The binder covers a mostly helical surface of a DUF4332 domain-containing protein from Cyanobacteriota, where nonpolar side chains lie among histidines and charged groups, with several loops completing the site.

Target sequence: MASCNWAIADLPGLSEEHQKLLNANDIRTTHQLLLATQSPKAKHDLAAKLQIHPQYVSKWIALADLARLKSVGVEYCGLILHCGIASVPQLAQTPFNRLHQSIVKLHVANMRRRDLAPSVGIVKQWVAEAKNLA

Starting binder, a 119-residue nanobody: EVQLVESGGGLVQPGGSLRLSCAASGFKFSYSSMSWVRQAPGKGLEWVATIYDKDGSTDYVDSVKGRFTISRDNAKKSLYLQMNSLRAEDTAVYYCAKISWGLDIKLYRGQGTLVTVSS

Predicted structure:
């Protein structure tokens, strides 16, 4: 199953300033970000080089990793992160019914509308794709 | 900025048809799942249909299944709702909608287009 590669500008929650910082350091795509941050040291080194808190880099890595899944992409990587799931391996280990219930709770809490949530079938597809890629 | 503009509403007799359109701008339309929601007079917002960006699958509220068809044209950044076999209960303001899961969790919608199903 192919791993998706996105422009940094397509990731949800990156400010224009943070996009500029990454671009200036030759990180223009999610694949490049992941390659540049393959270890805890590399992650901290990037945060230090950009003069930002390492938590920003951790969130960007989580979004970039989750967005690799075709069924997740940039549309849903943020939703999954809001559910407390920060990686494809973690998503692969998550029971799809439990994840769907977390998603419904999130929609009710934030939108007052459970019926705007992705269906259980879509969520099952996310978990299945994560297992294949992991 | 996200902009959504609905059109195509009007007065129609029961059993008639209408096609609603939504022009979208200010975001990556082809990477976004899109929905139609509606608000009948004196009632809350009701979800109608969603089209998912990844596999093009669709989902509908039971009351419109078999009568309404949601579709999209990514090249034109447009969302559509084909409404057939219209009933008085379908009378509502219809909104094109999207949810953003970025730093803010936010529902975007346009100003809406009125559909009146009446003899």
């Amino acid at each position: 199953m192919a791993s998706c590669n996105w422009a940094i500008a397509d990731l949800p929650g990156l400010s224009e300033e943070h996009q500029k910082l990454l671009n200036a350091n030759d990180i223009r795509t999610t694949h490049q970000l992941l390659l540049a941050t393959q270890s805890p040291k590399a992650k901290h080194d990037l945060a230090a080089k950009l003069q930002i808190h390492p938590q920003y880099v951790s969130k960007w890595i989580a979004l970039a990793d989750l967005a690799r899944l075709k069924s997740v992409g940039v549309e849903y990587c943020g939703l999954i992160l809001h559910c407390g799931i920060a990686s494809v391996p973690q998503l692969a280990q998550t029971p799809f019914n439990r994840l769907h219930q977390s998603i419904v709770k999130l929609h009710v809490a934030n939108m007052r509308r459970r019926d705007l949530a992705p269906s259980v079938g879509i969520v099952k597809q996310w978990v299945a794709e994560a297992k294949n890629l992991a | 900025e996200v902009q959504l503009v609905e059109s195509g509403g009007g007065l129609v007799q029961p059993g008639g048809s209408l096609r609603l359109s939504c022009a979208a701008s200010g975001f990556k339309f082809s990477y976004s799942s899109m929905s139609w929601v509606r608000q009948a007079p004196g009632k809350g917002l009701e979800w109608v249909a969603t089209i998912y960006d990844k596999d093009g699958s669709t989902d509908y509220v039971d009351s419109v299944k078999g009568r309404f068809t949601i579709s999209r044209d990514n090249a034109k950044k447009s969302l559509y709702l084909q409404m057939n076999s219209l009933r008085a209960e379908d009378t509502a303001v219809y909104y094109c909608a999207k949810i953003s899961w970025g730093l803010d969790i936010k529902l975007y919608r346009g100003q809406g287009t009125l559909v009146t199903v009446s003899s």

All structures and effects described here are a model's predictions, unverified by experiment. Numbering is sequential along each chain. Every replacement is in the binder, whose binding loops are CDR1, CDR2 and CDR3. Each mutant is made from, and compared with, the template, meaning the best design so far.

Q: In CDR1, Y31 rests against target W6 and V74, while D59 in CDR2 grazes target S119. Where does Y31→L + D59→S stand relative to the template?

A: Behind it in predicted binding. The mutant cannot be placed reliably on the target, so the contacts do not reveal which replacement is responsible.

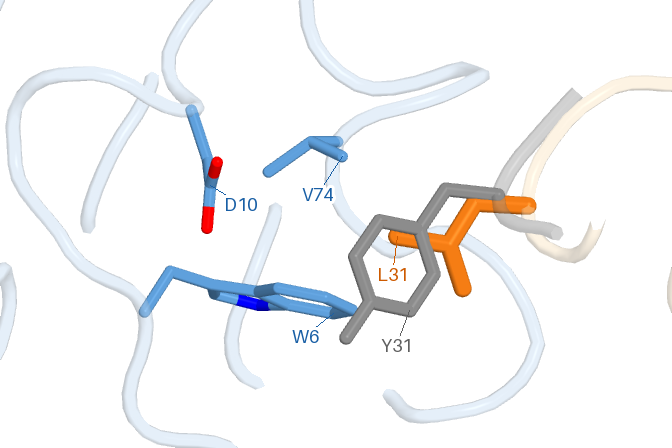
Y31→L beside target W6, D10 and V74, with the old side chain gray, the new one orange and target residues blue. Here and below, any dashes link polar atoms that lie close in one sampled model; some don't hold up in repeat predictions, and the text doesn't count them.

Q: W101 in CDR3 lies against target G78, L79, L106 and H107. Does W101→Y strengthen, weaken or preserve binding?

A: It strengthens it greatly, by this estimate, and enters the template. Y101 trades contact with L106 for target Y76 and forms a hydrogen bond to H107. A smaller ring tipped with a hydroxyl probably suits this partly polar patch.

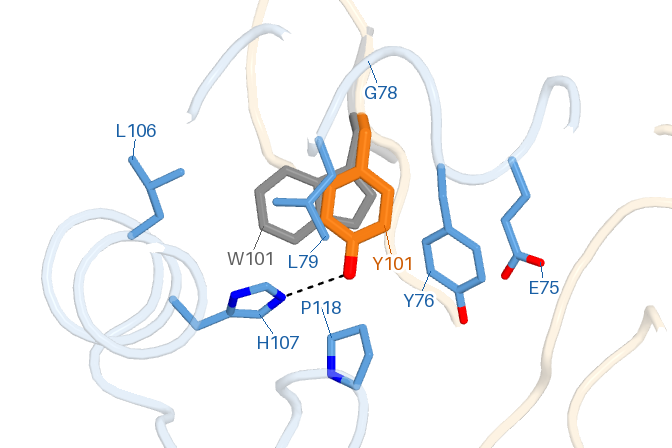
W101→Y among target Y76, G78, L79, L106 and H107.

Q: Y101 now touches target Y76, G78, L79 and H107. What is the likely effect of Y101→G?

A: Likely a large loss in binding. No dependable arrangement emerges, presumably because glycine offers neither a ring nor a hydroxyl.

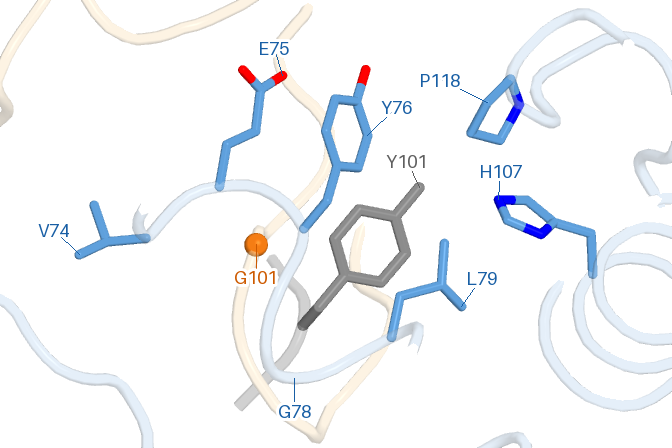
Y101→G near target Y76, G78, L79 and H107.

Q: K54 in CDR2 leans on target K70 and S71, and Y101 bonds to target H107. Does K54→D + Y101→W make the binder less sticky?

A: Yes, it is predicted to be far less sticky, and its position is uncertain. Restoring tryptophan may explain the loss, but the aspartate's share cannot be separated.

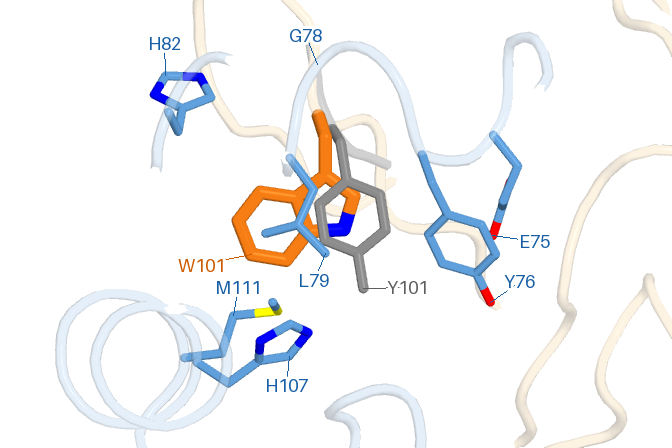
Y101→W near target Y76, L79, H82 and H107.

Q: S33 in CDR1 hydrogen-bonds to target E75 and Y76, with another bond from its backbone to E75. Does S33→I improve the fit?

A: No, computed binding worsens sharply. I33 keeps the backbone bond and touches Y76, but both side-chain hydrogen bonds disappear. Nonpolar bulk seems a poor substitute for a small hydroxyl between these polar partners.

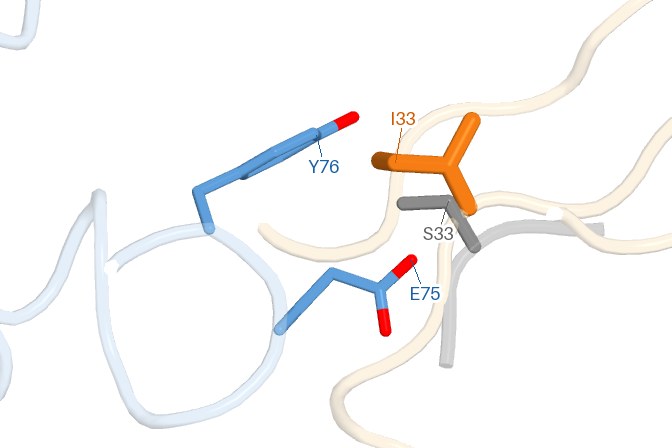
S33→I beside target E75 and Y76.

Q: Neighbouring S32 only brushes target E75. Where does S32→Y stand against the template?

A: Ahead in predicted binding, so Y32 is carried forward. The ring lies against E75, probably covering surface that serine is too short to reach.

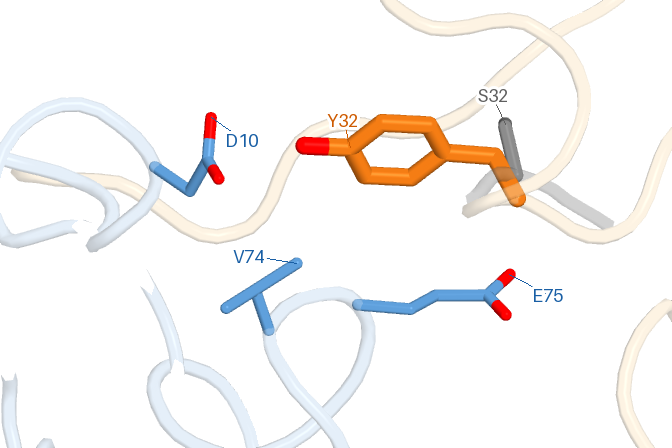
S32→Y with target D10, V74 and E75.

Q: Y31 contacts target W6, D10 and V74, while Y101 bonds to target H107. Does Y31→M + Y101→F strengthen, weaken or preserve binding?

A: It weakens it greatly, by this estimate. Both new side chains keep the same neighbours, but phenylalanine lacks the hydroxyl that bonds to H107. That is a plausible cause, although losing the ring at 31 may also matter.

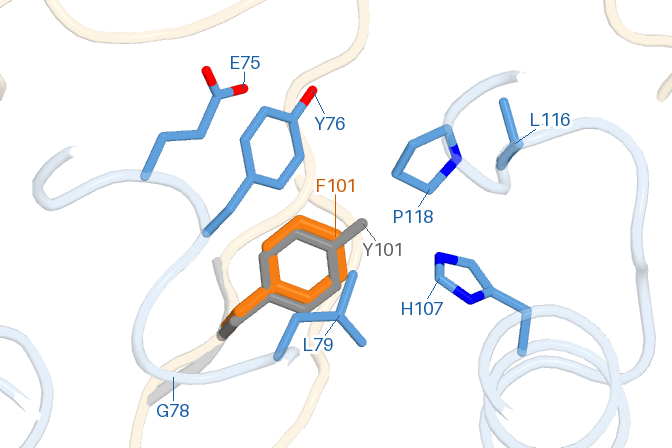
Y101→F among target Y76, G78, L79 and H107.

Q: I105 in CDR3 nestles against target H82, L106, N110 and M111. What is the likely effect of I105→T?

A: Likely a loss in binding. T105 gains a hydrogen bond to N110 but leaves H82 and L106. Among other shifts, binder Y101 loses its bond to target H107, suggesting that isoleucine both fills this patch and helps position the loop.

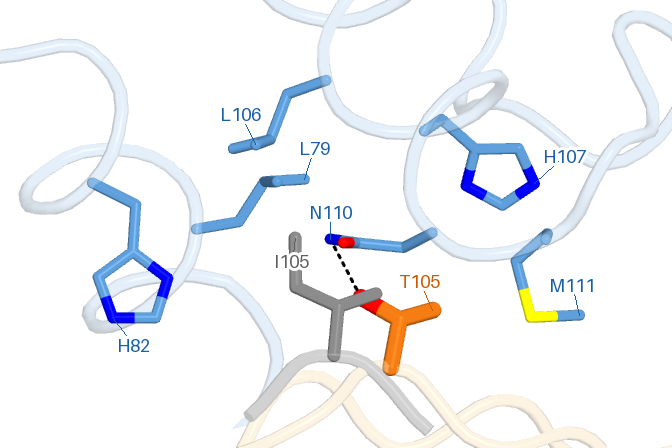
I105→T near target H82, L106, N110 and M111.

Q: S33 bonds to target E75 and Y76, and I105 meets target H82, L106, N110 and M111. Does S33→A + I105→L make the binder less sticky?

A: Yes, less sticky, as modelled. Leucine keeps those neighbours and adds target H107, while alanine retains only the backbone bond to E75. The missing serine hydroxyl is the likelier cause, though neither replacement is tested alone.

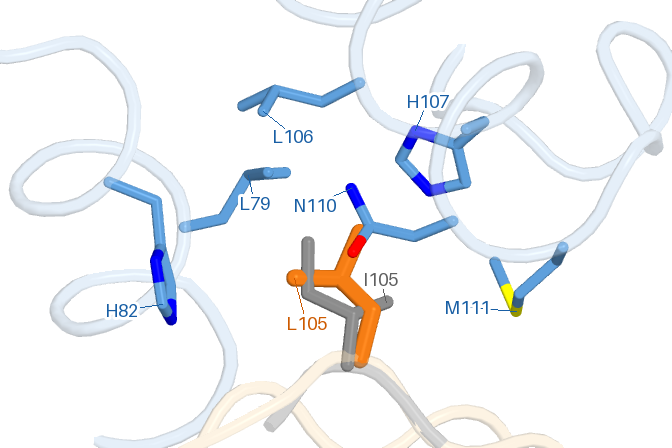
I105→L near target H82, L106, H107, N110 and M111.

Q: K54 lies along target K70 and S71, and L103 in CDR3 touches target G13. Does K54→V + L103→D improve complementarity?

A: Yes, predicted binding improves, and both replacements join the template. V54 keeps the same partners, D103 forms a salt bridge with target K59, and binder Y52 gains a hydrogen bond to the backbone of target S119. Removing a positive charge near K70, pairing with K59, or both could account for the gain.

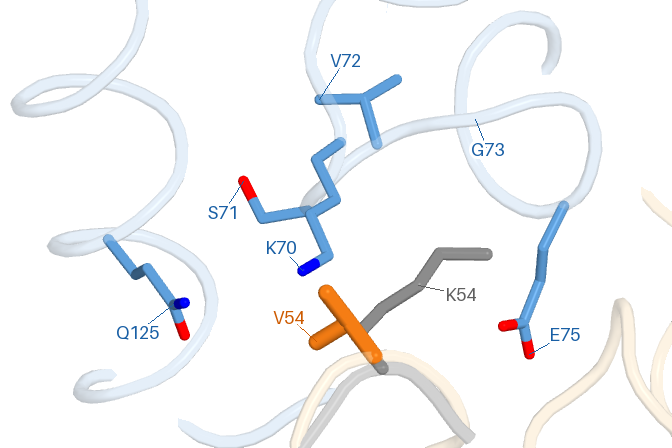
K54→V beside target K70, S71 and Q125.

Q: D53 in CDR2 sits near the like charge of target E75, while Y101 contacts target Y76, G78, L79 and H107. Where does D53→T + Y101→L stand?

A: Behind the template in predicted binding. T53 skims E75, and L101 reaches only E75 and Y76. Some contacts appear elsewhere, but CDR3 loses its bonds to target H107, H82 and K59, which probably outweighs any relief of charge repulsion.

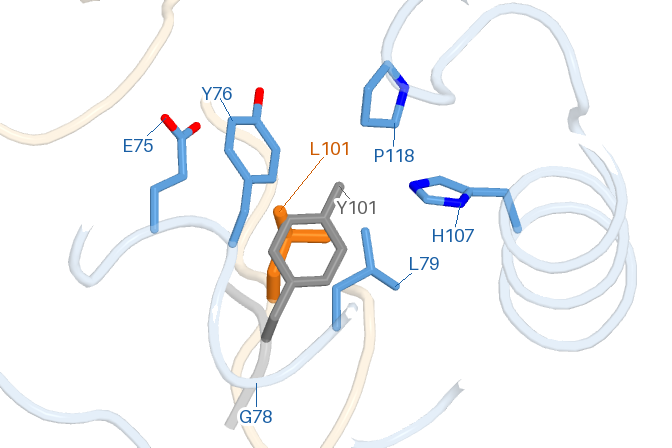
Y101→L near target E75, Y76, L79 and H107.

Q: Y101 spans target Y76, G78 and L79 and bonds to H107. Does Y101→T strengthen, weaken or preserve binding?

A: It weakens it severely, by this estimate, leaving no trustworthy placement. Threonine has a hydroxyl too, but is probably too short to deliver it to H107.

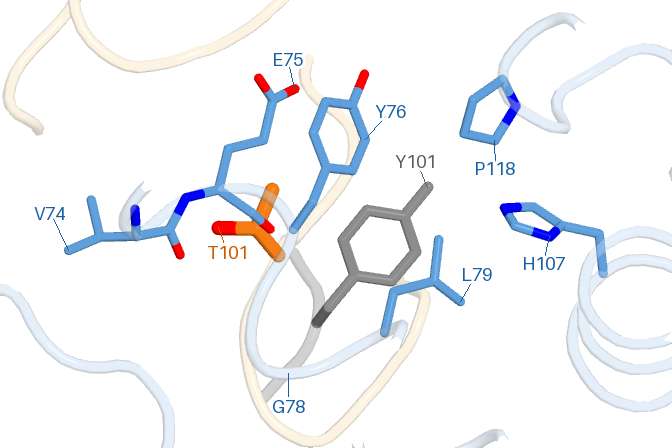
Y101→T, overlaid on the template's pose, with target Y76, G78, L79 and H107.

Q: Y52 in CDR2 touches target I122 and bonds to the S119 backbone, while Y101 bonds to target H107. What is the likely effect of Y52→D + Y101→I?

A: Likely a large loss in binding. The complex is too uncertain to interpret. Two aromatic rings vanish together, and either loss could contribute.

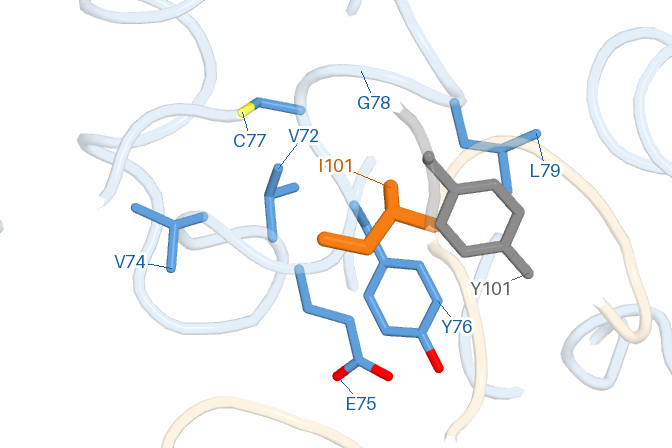
Y101→I, overlaid on the template's pose, with target E75, Y76, G78 and L79.

Q: G102 in CDR3 hydrogen-bonds through its backbone to target H82. Does G102→L make the binder less sticky?

A: Yes, it is expected to be much less sticky. The bond survives, L102 reaches target P12, and other contacts form, although binder I105 parts from H82. These changes do not explain so large a loss; the loop may need glycine's conformational freedom.

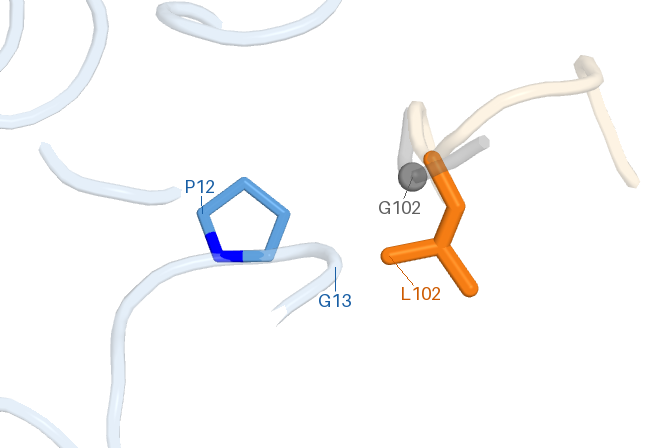
G102→L beside target P12 and G13.

Q: K28 in CDR1 forms a salt bridge with target D10. Does K28→N improve complementarity?

A: No, computed binding is about unchanged, and the template keeps K28. Asparagine hydrogen-bonds to D10, apparently an adequate substitute for the charge pair.

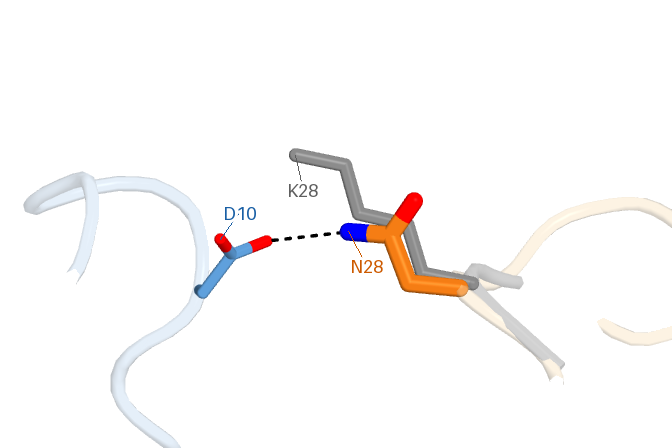
K28→N beside target D10.

Q: V54 touches target K70 and S71. Where does V54→Y stand relative to the template?

A: Roughly level in predicted binding, so valine stays. Tyrosine keeps both partners and adds target Q125, but extra contact here seems to bring little.

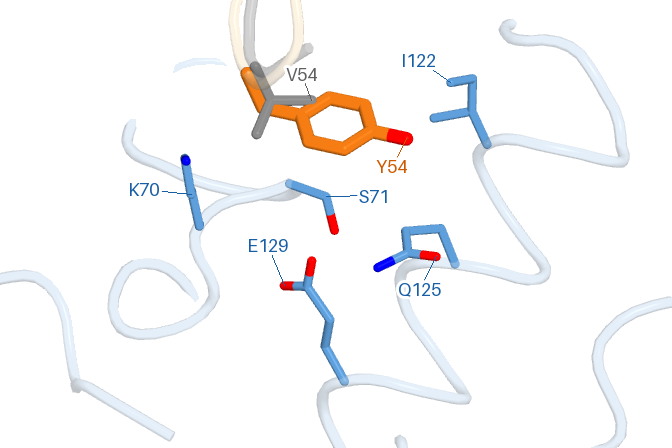
V54→Y near target K70, S71 and Q125.

Q: Y101 rests on target Y76, G78 and L79 and bonds to H107. With Y32, V54 and D103 now in the binder, does Y101→W strengthen, weaken or preserve binding?

A: It weakens it greatly, by this estimate. Tryptophan reaches target M111 but gives up Y76 and the hydrogen bond to H107, again suggesting that a well-placed hydroxyl matters more than ring size.

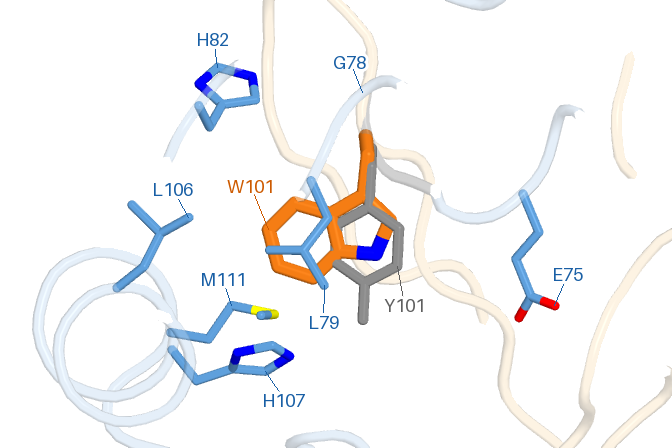
Y101→W among target G78, L79, H107 and M111.

The best design overall carries S32→Y + K54→V + W101→Y + L103→D. It is predicted to bind far better than the starting nanobody, with a confidently modelled interface.

Final sequence: EVQLVESGGGLVQPGGSLRLSCAASGFKFSYYSMSWVRQAPGKGLEWVATIYDVDGSTDYVDSVKGRFTISRDNAKKSLYLQMNSLRAEDTAVYYCAKISYGDDIKLYRGQGTLVTVSS

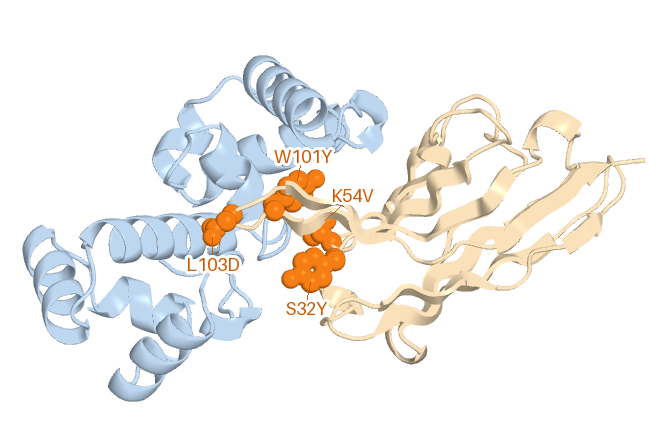
The whole final complex, with the target pale blue, the binder pale orange and side chains that differ from the start as orange spheres.

The predictions favor, above all, tyrosine at binder position 101, with its ring against target Y76, G78 and L79 and its hydroxyl at H107. Nearby they favor glycine at 102 and a nonpolar side chain such as isoleucine at 105. In CDR1, tyrosine at 32 and a small, hydrogen-bonding serine at 33 suit the patch around target E75. An uncharged residue at 54 together with aspartate at 103 suits target K70 and K59.

Position 54 accepts valine or tyrosine, and 28 accepts lysine or asparagine. The tyrosines at 31 and 52 are prudent to keep, though they are only replaced alongside other residues. The changes to avoid, by these predictions, are removing the hydroxyl at 33, adding bulk at 102, making 105 smaller and polar, and giving up tyrosine at 101.